Biochemist: An aspartate sits on a strand near an arginine-rich helix in our target, the plasmid stabilization protein ParE from the Terrabacteria group.

The target sequence is: MAFAMAAYDIEIADLAVEELKGIRVNDRRRVVDAIRNQLTHQPTVTTRNRKRLESAVPEFEHTPPVWELRVGEYRVFYDVDETGQVVYVRAVRRKQPGQTTEDIIA

The starting binder, a nanobody, is: EVQLVESGGRLVRTGGSLRLSCAASGRTSIFLKMGWFRQAPGKEREVVAAISVGSGRTWHADFVKGRFTISRDNAKNTVYLQMNSLKPEDTAVYYCAAGAFGYGRLEGLYYWGQGTQVTVSS

Predicted starting complex, target first:
């Protein structure tokens, strides 16, 4: 039995666009590469770099459940319209040592 | 670096057809979408058509539906815009774009070609 993996469209919200514009160009490229490579297929499958947020309520616009993609020191917050097969990237935040997820999404 | 090179723009008569091409080179692995935009003198740039790199799903602006078709080469580094039933209001510079943004948005992380002029005469 073989499964064809669905390919999701990826939409980047205005907030996330502005946040990406505000980081160093090489970091921006790494983050966008990771978004394409890791969220186009199976965006709601937990991996060492992708997890669902369980209890935190982000300050930015979102549709629960919200997911987090880890890219080095950056965290990409997204949600998924499974019916439409669309990933909505909502925010891109830098997480420094000692910060919690709640610190960077409030 | 990323380069997008458009070709195919020229003068055509009303009712005519034209095919635009856009060849992409460089670090194309960061493209989520490719598309065509246009800008007429004194107007804001507007999206004409787009194609998702992952799914291959296409979108066309209402003002070109039934007349223009975006497509992508299976080799994956060239997009086309087939333009049929051309009207004088289609006169514009047509830009190829690639980036990480949704349909219909001009803001964000787009790479742009130099543009190719399409002129539709009566």
């Amino acid at each position: 039995m073989a499964f064809a993996m669905a390919a999701y469209d990826i939409e980047i919200a205005d907030l996330a666009v502005e946040e990406l514009k505000g980081i160093r160009v090489n970091d921006r490229r790494r983050v966008v590469d990771a978004i394409r490579n890791q969220l186009t297929h199976q965006p709601t499958v937990t991996t060492r770099n992708r997890k669902r947020l369980e209890s935190a309520v982000p300050e930015f616009e979102h549709t629960p459940p919200v997911w987090e993609l880890r890219v080095g020191e950056y965290r990409v917050f997204y949600d998924v319209d499974e019916t439409g097969q669309v990933v909505y990237v909502r925010a891109v935040r830098r997480k420094q040592p000692g910060q919690t997820t709640e610190d960077i999404i409030a | 670096e990323v380069q997008l090179v458009e070709s195919g723009g020229r003068l055509v008569r009303t009712g005519g057809s034209l095919r635009l091409s856009c060849a992409a080179s460089g670090r194309t692995s960061i493209f989520l979408k490719m598309g065509w935009f246009r800008q007429a003198p004194g107007k804001e740039r507007e999206v004409v058509a787009a194609i998702s790199v992952g799914s291959g799903r296409t979108w066309h602006a209402d003002f070109v539906k039934g007349r223009f078709t975006i497509s992508r080469d299976n080799a994956k580094n060239t997009v086309y815009l087939q333009m049929n039933s051309l009207k004088p209001e289609d006169t514009a510079v047509y830009y190829c774009a690639a980036g990480a943004f949704g349909y219909g948005r001009l803001e964000g992380l787009y790479y742009w070609g130099q543009g190719t002029q399409v002129t539709v005469s009566s």

Structural biologist: Every structure and change in binding here is computed, not measured. Numbering runs sequentially along each chain, without an antibody scheme. The starting design, our first baseline, has no reliable pose.

Biochemist: Round one is V53W/R105G, in CDR2 and CDR3, with no known starting contacts. Upgrade or downgrade?

Structural biologist: Neither; a predicted sideways move. The pose stays uncertain, and the baseline stands.

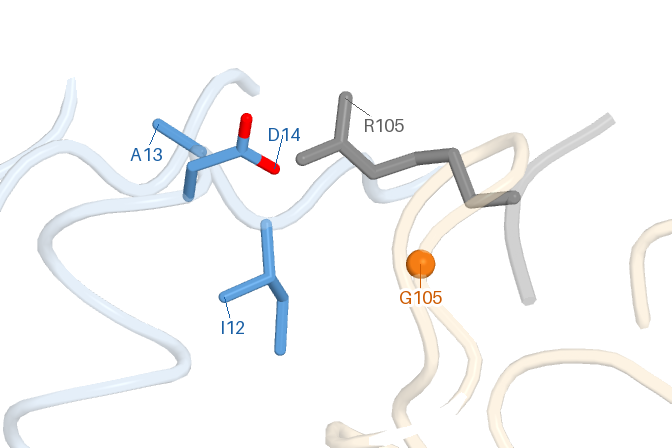
R105G near target I12, A13 and D14, with the old side chain gray, the new orange and target residues blue. Each close-up shows one of several predicted models, with close polar atoms joined by dashes; some don't hold up in repeat predictions, and the text doesn't count them.

Biochemist: Does S29K/R105N, in CDR1 and CDR3, make a better binder than the baseline?

Structural biologist: No, they're predicted to be on par. There is still no dependable pose to interpret, and neither substitution is kept.

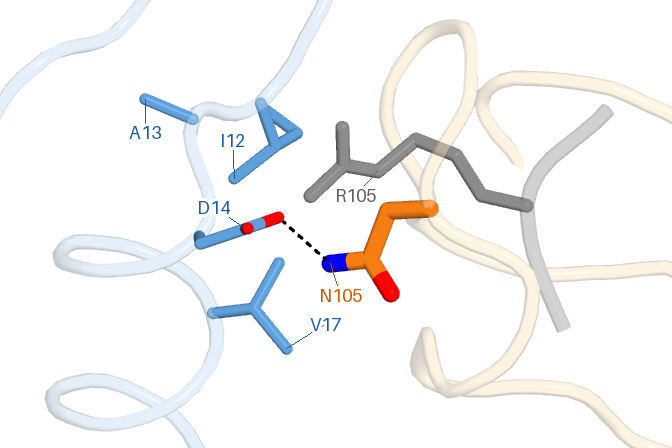
R105N near target I12, A13, D14 and V17.

Biochemist: Should I prioritize K33R/G102N, in the same two loops?

Structural biologist: Yes; predicted binding rises sharply, and this becomes the baseline. A pose emerges in which binder R33 forms a salt bridge with target D9 and hydrogen-bonds to the backbone of target I10. Binder N102 rests against target E11 and I12, bonding to the latter's backbone. Together they probably anchor the loops along the strand, though I can't divide the credit.

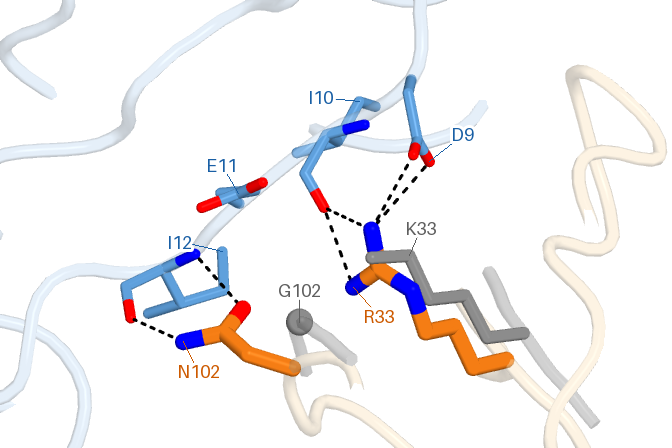
K33R/G102N with target D9, I10, E11 and I12.

Biochemist: In CDR1, T28 makes a backbone hydrogen bond to target R36, and I30 lies against target R29 and D33. Is T28W/I30K a good idea or a bad one?

Structural biologist: Bad; modelled binding drops steeply. W28 contacts target R29 and V32, and K30 meets target R36. Losing the hydrogen bond and bringing lysine to an arginine-rich helix could both hurt.

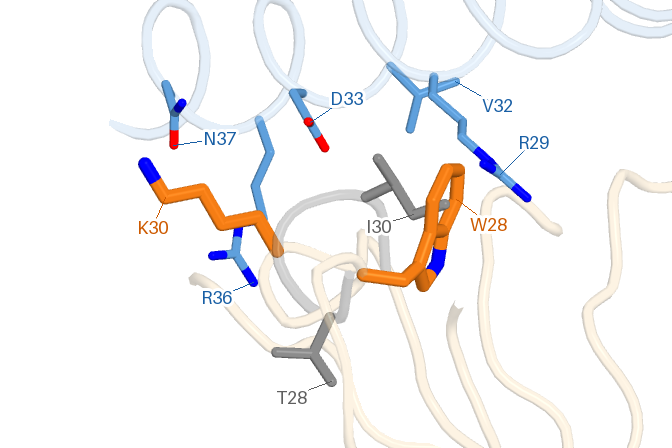
T28W/I30K with target R29, V32, D33 and R36.

Biochemist: Binder N102 holds the target's I12 backbone, while Y111 in CDR3 grazes target R29. What's the verdict on N102D/Y111R?

Structural biologist: Unfavourable, with far weaker predicted binding and no reliable pose. Aspartate lacks asparagine's hydrogen-bond donor and may repel target E11, while arginine may repel target R29. Either could be responsible.

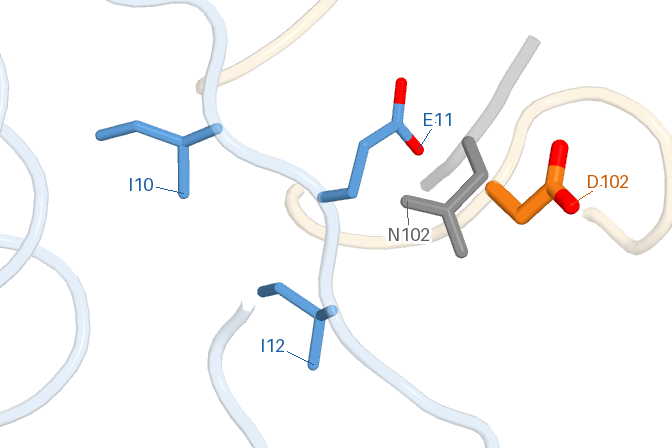
N102D with target I10, E11 and I12.

Biochemist: Y111F alone removes the hydroxyl from that tyrosine. Gain, loss or no change?

Structural biologist: No predicted change, so Y111 stays. F111 has no persistent contact, suggesting the hydroxyl matters little. Elsewhere, binder R57 gains a hydrogen bond to the target's Q85 backbone.

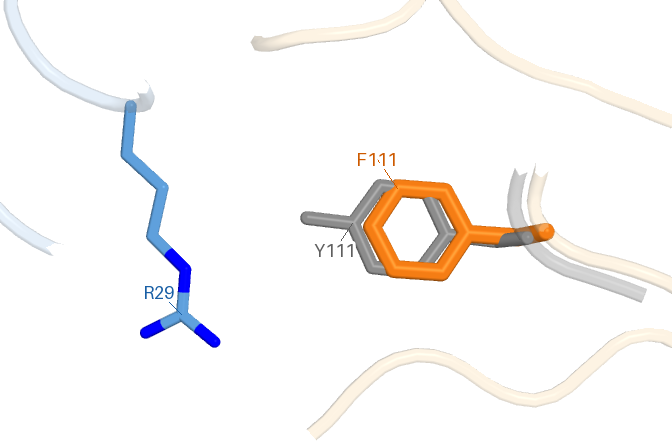
Y111F with target R29.

Biochemist: Binder R33 holds target D9 and I10, and L109 in CDR3 nestles against target L20, K21 and R28. Is R33V/L109Q an upgrade or a downgrade?

Structural biologist: A large predicted downgrade, leaving the pose uncertain. Valine cannot form the salt bridge, and glutamine probably suits leucine's greasy patch poorly. Two anchors may be going at once.

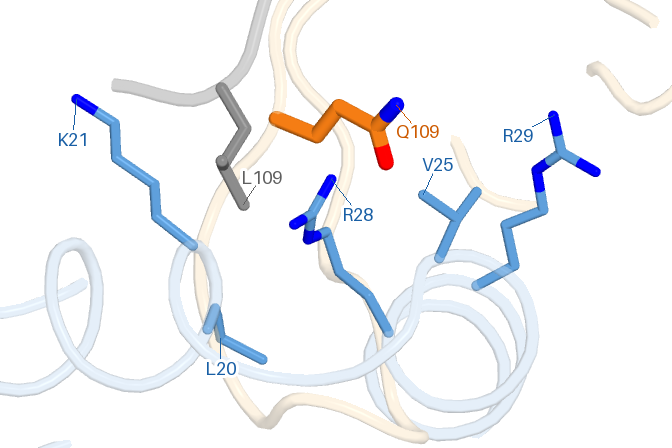
L109Q laid onto the earlier design's pose, with target L20, K21 and R28.

Biochemist: L32 in CDR1 touches target I10, I12 and R36; L106 in CDR3 has no lasting contact. Is L32I/L106T a better binder?

Structural biologist: Yes, it's predicted to be better, and becomes the baseline. I32 sits against target I10 and V32, while T106 still has no regular partner. Isoleucine may fit better between strand and helix, but an indirect effect of T106 is also possible.

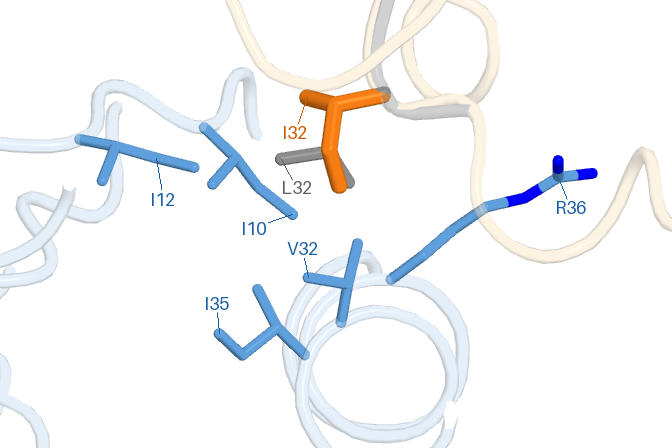
L32I with target I10, I12, V32 and R36.

Biochemist: Y110 in CDR3 has no stable target contact either. Should I prioritize Y110F?

Structural biologist: Yes; expected binding rises, and it joins the baseline. F110 makes no consistent contact, so the contacts don't explain the gain.

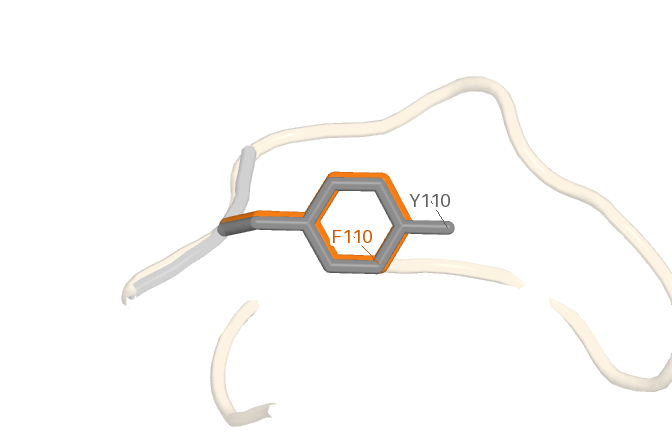
Y110F, with no target residue close enough to draw.

Biochemist: Binder S29 hydrogen-bonds to target D33. S55 in CDR2 touches target A7 and bonds to target D9. S29T/S55K: good idea or bad?

Structural biologist: Bad; computed binding falls a long way. T29 keeps its bond, while K55 lies against target A7 and D9 and bonds to target Q85. However, D9 loses its hydrogen bonds from binder S55 and Y103 and its salt bridge with binder R33. The long lysine seems to disrupt that network despite its complementary charge.

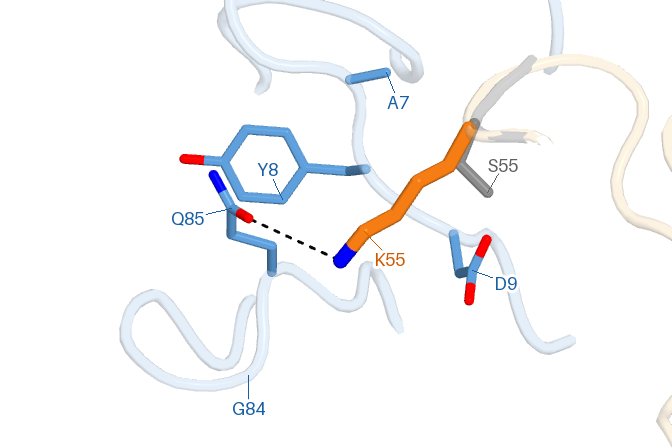
S55K with target A7, D9 and Q85.

Biochemist: G54 in CDR2 only brushes target A7 and T40, as binder Y111 does target R29. What's the verdict on G54L/Y111W?

Structural biologist: Unfavourable, with much weaker modelled binding. L54 reaches target I10 and R36, and W111 finds no steady partner. Binder S29 gains a backbone bond to target R36, but binder V53 loses that arginine, and S55 loses target A7 and D9. The leucine may be displacing its neighbours.

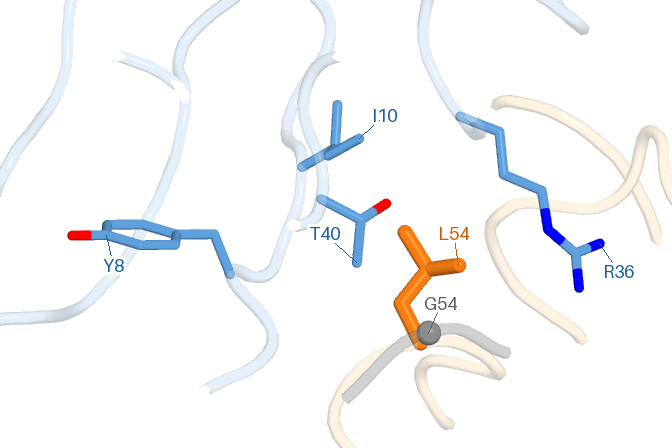
G54L with target Y8, I10, R36 and T40.

Biochemist: Binder I32 contacts target I10 and V32, and R33 grips target D9 and I10. Gain, loss or no change from I32F/R33V?

Structural biologist: A large predicted loss, with no trustworthy pose. Both variants containing R33V fare this way, which suggests the arginine matters, although neither isolates it. Phenylalanine could also be too bulky here.

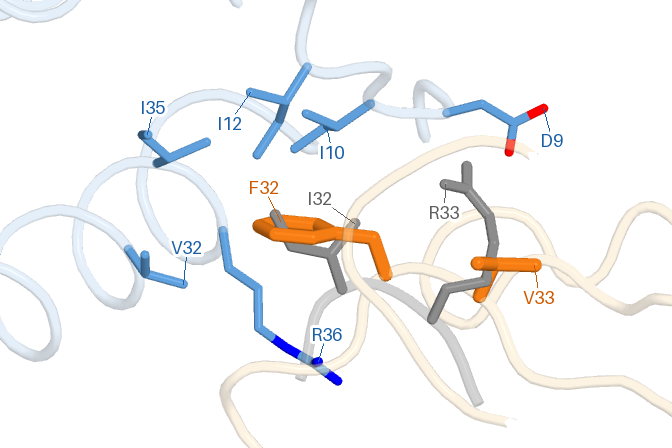
I32F/R33V with target D9, I10, V32 and R36.

Biochemist: I30S shrinks the side chain lying against target R29 and D33. Upgrade or downgrade?

Structural biologist: Neither; predicted binding holds, and I30 stays. S30 touches target V32 and D33, and binder S29 gains a backbone bond to target R36. A large hydrophobic group seems unnecessary here.

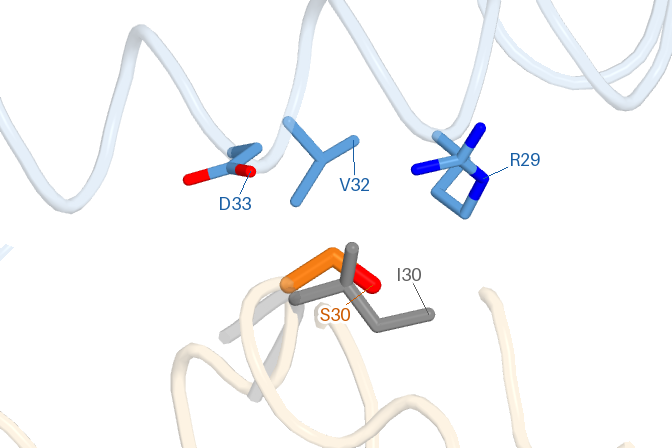
I30S with target R29, V32 and D33.

Biochemist: Binder S55 engages target A7 and D9, while N102 touches target E11 and bonds to the I12 backbone. Is S55T/N102G a better binder?

Structural biologist: No, it's predicted to be poorer. T55 keeps serine's contacts and adds packing against target Y8 and D9, but G102 only skims target E11. Binder R33 switches its salt bridge from target D9 to E11. The missing backbone bond and that switch are plausible causes.

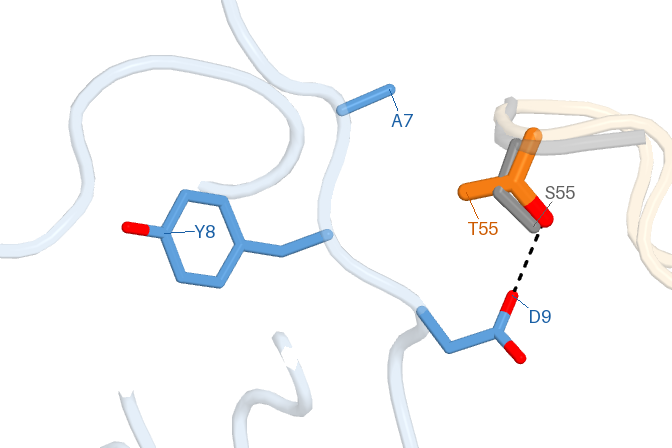
S55T with target A7, Y8 and D9.

Biochemist: R27 in CDR1 leans on target R29 despite their like charges, and binder L109 sits against target L20, K21 and R28. Should I prioritize R27Y/L109Y?

Structural biologist: No; expected binding falls sharply, and the pose becomes unreliable. Tyrosine may be too large for leucine's site. Both replacements of L109 accompany heavy losses, though each comes with another substitution.

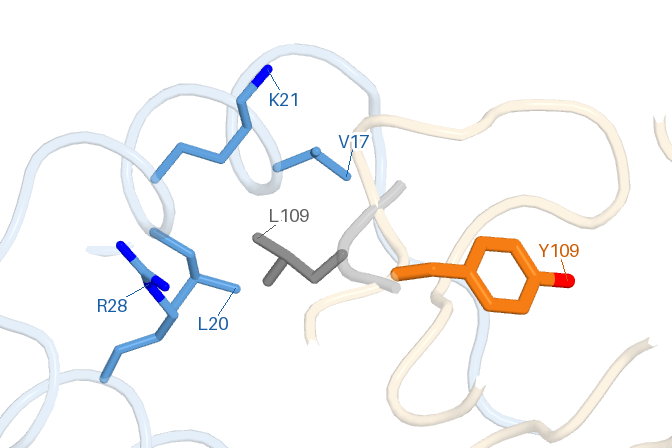
L109Y with target V17, L20, K21 and R28.

Biochemist: Binder T28 has its backbone bond to target R36, and S29 its bond to target D33. T28E/S29Q: good idea or bad?

Structural biologist: Bad; predicted affinity drops. E28 has no lasting contact, Q29 just grazes target R36, and binder R27 stops resting on target R29. Adding negative charge near this helix apparently doesn't repay the lost hydrogen bonds.

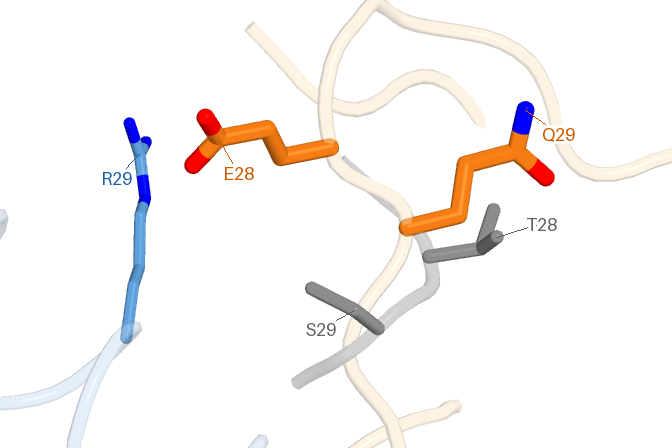
T28E/S29Q with target R29, the old binder laid onto the new pose.

Biochemist: Binder G54 skims target A7 and T40. R57 in CDR2 lies against target D9, salt-bridges to it and bonds to the target's G84 backbone. What's the verdict on G54R/R57K?

Structural biologist: Unfavourable; computed binding weakens. K57 keeps target D9 but loses the backbone bond. R54 presses against target T40 and R36, bringing like charges together. Target R36 gains a backbone bond from binder S29 but loses binder V53. Repulsion, crowding or the lost bond could each contribute.

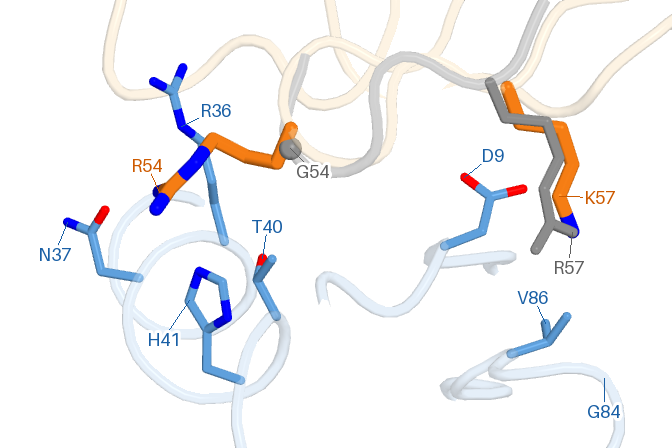
G54R/R57K with target D9, R36, T40 and G84.

Biochemist: T28E/G54N again changes the threonine bonded to target R36 and the glycine near target A7 and T40. Gain, loss or no change?

Structural biologist: A predicted loss. E28 keeps the backbone bond this time, and N54 hydrogen-bonds to target T40 and the Y8 backbone, so the new contacts don't explain it. Binder R27 loses its packing on target R29 in both T28E variants, which may matter.

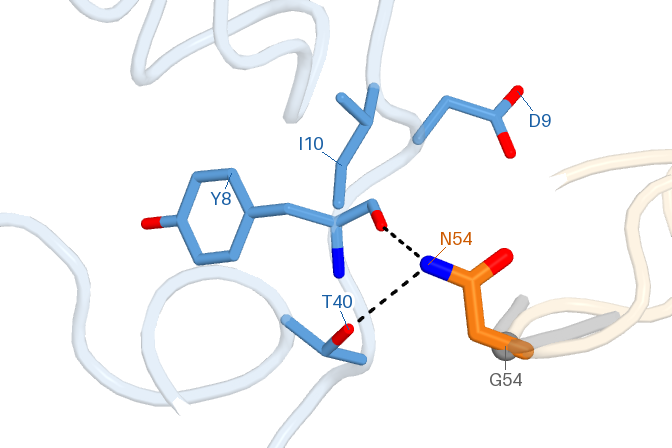
G54N with target Y8, D9, I10 and T40.

Biochemist: Which design comes out best overall?

Structural biologist: The round nine baseline, L32I/K33R/G102N/L106T/Y110F. It has a confidently modelled interface and far better predicted binding than the start.

Its sequence is: EVQLVESGGRLVRTGGSLRLSCAASGRTSIFIRMGWFRQAPGKEREVVAAISVGSGRTWHADFVKGRFTISRDNAKNTVYLQMNSLKPEDTAVYYCAAGAFNYGRTEGLFYWGQGTQVTVSS

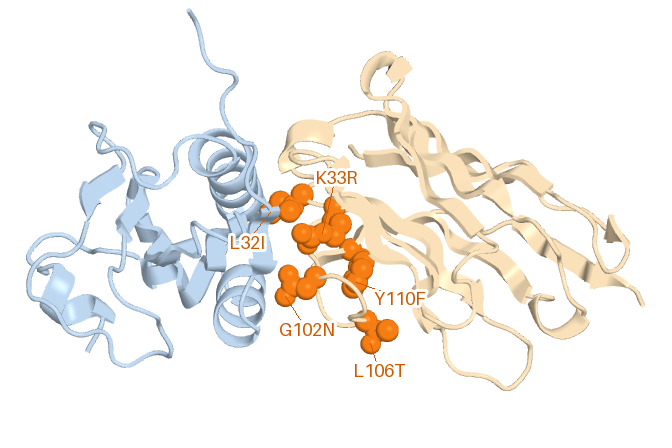
The final complex, with the target pale blue, the binder pale orange and side chains that differ from the start as orange spheres.

Biochemist: What does this target want from a binder?

Structural biologist: The predictions favour a polar network around target D9, with arginines at binder positions 33 and 57 and hydroxyls from S52, S55 and Y103. Binder R33 and N102 also bond to the strand's backbone, and R105 pairs with target D14.

They favour medium-sized aliphatic side chains for packing, with binder I32 against target I10 and V32, and binder L109 against target L20, K21 and R28. Small polar residues at binder 28 and 29 suit the helix at target R36 and D33. Phenylalanine is preferred at binder 110 for unexplained reasons, while 30 tolerates serine and 111 phenylalanine.

They disfavour enlarging binder G54, putting lysine at 55 or glutamate at 28, and replacing R33, N102 or L109. Those warnings all come from paired substitutions, so the blame on any one position is an inference.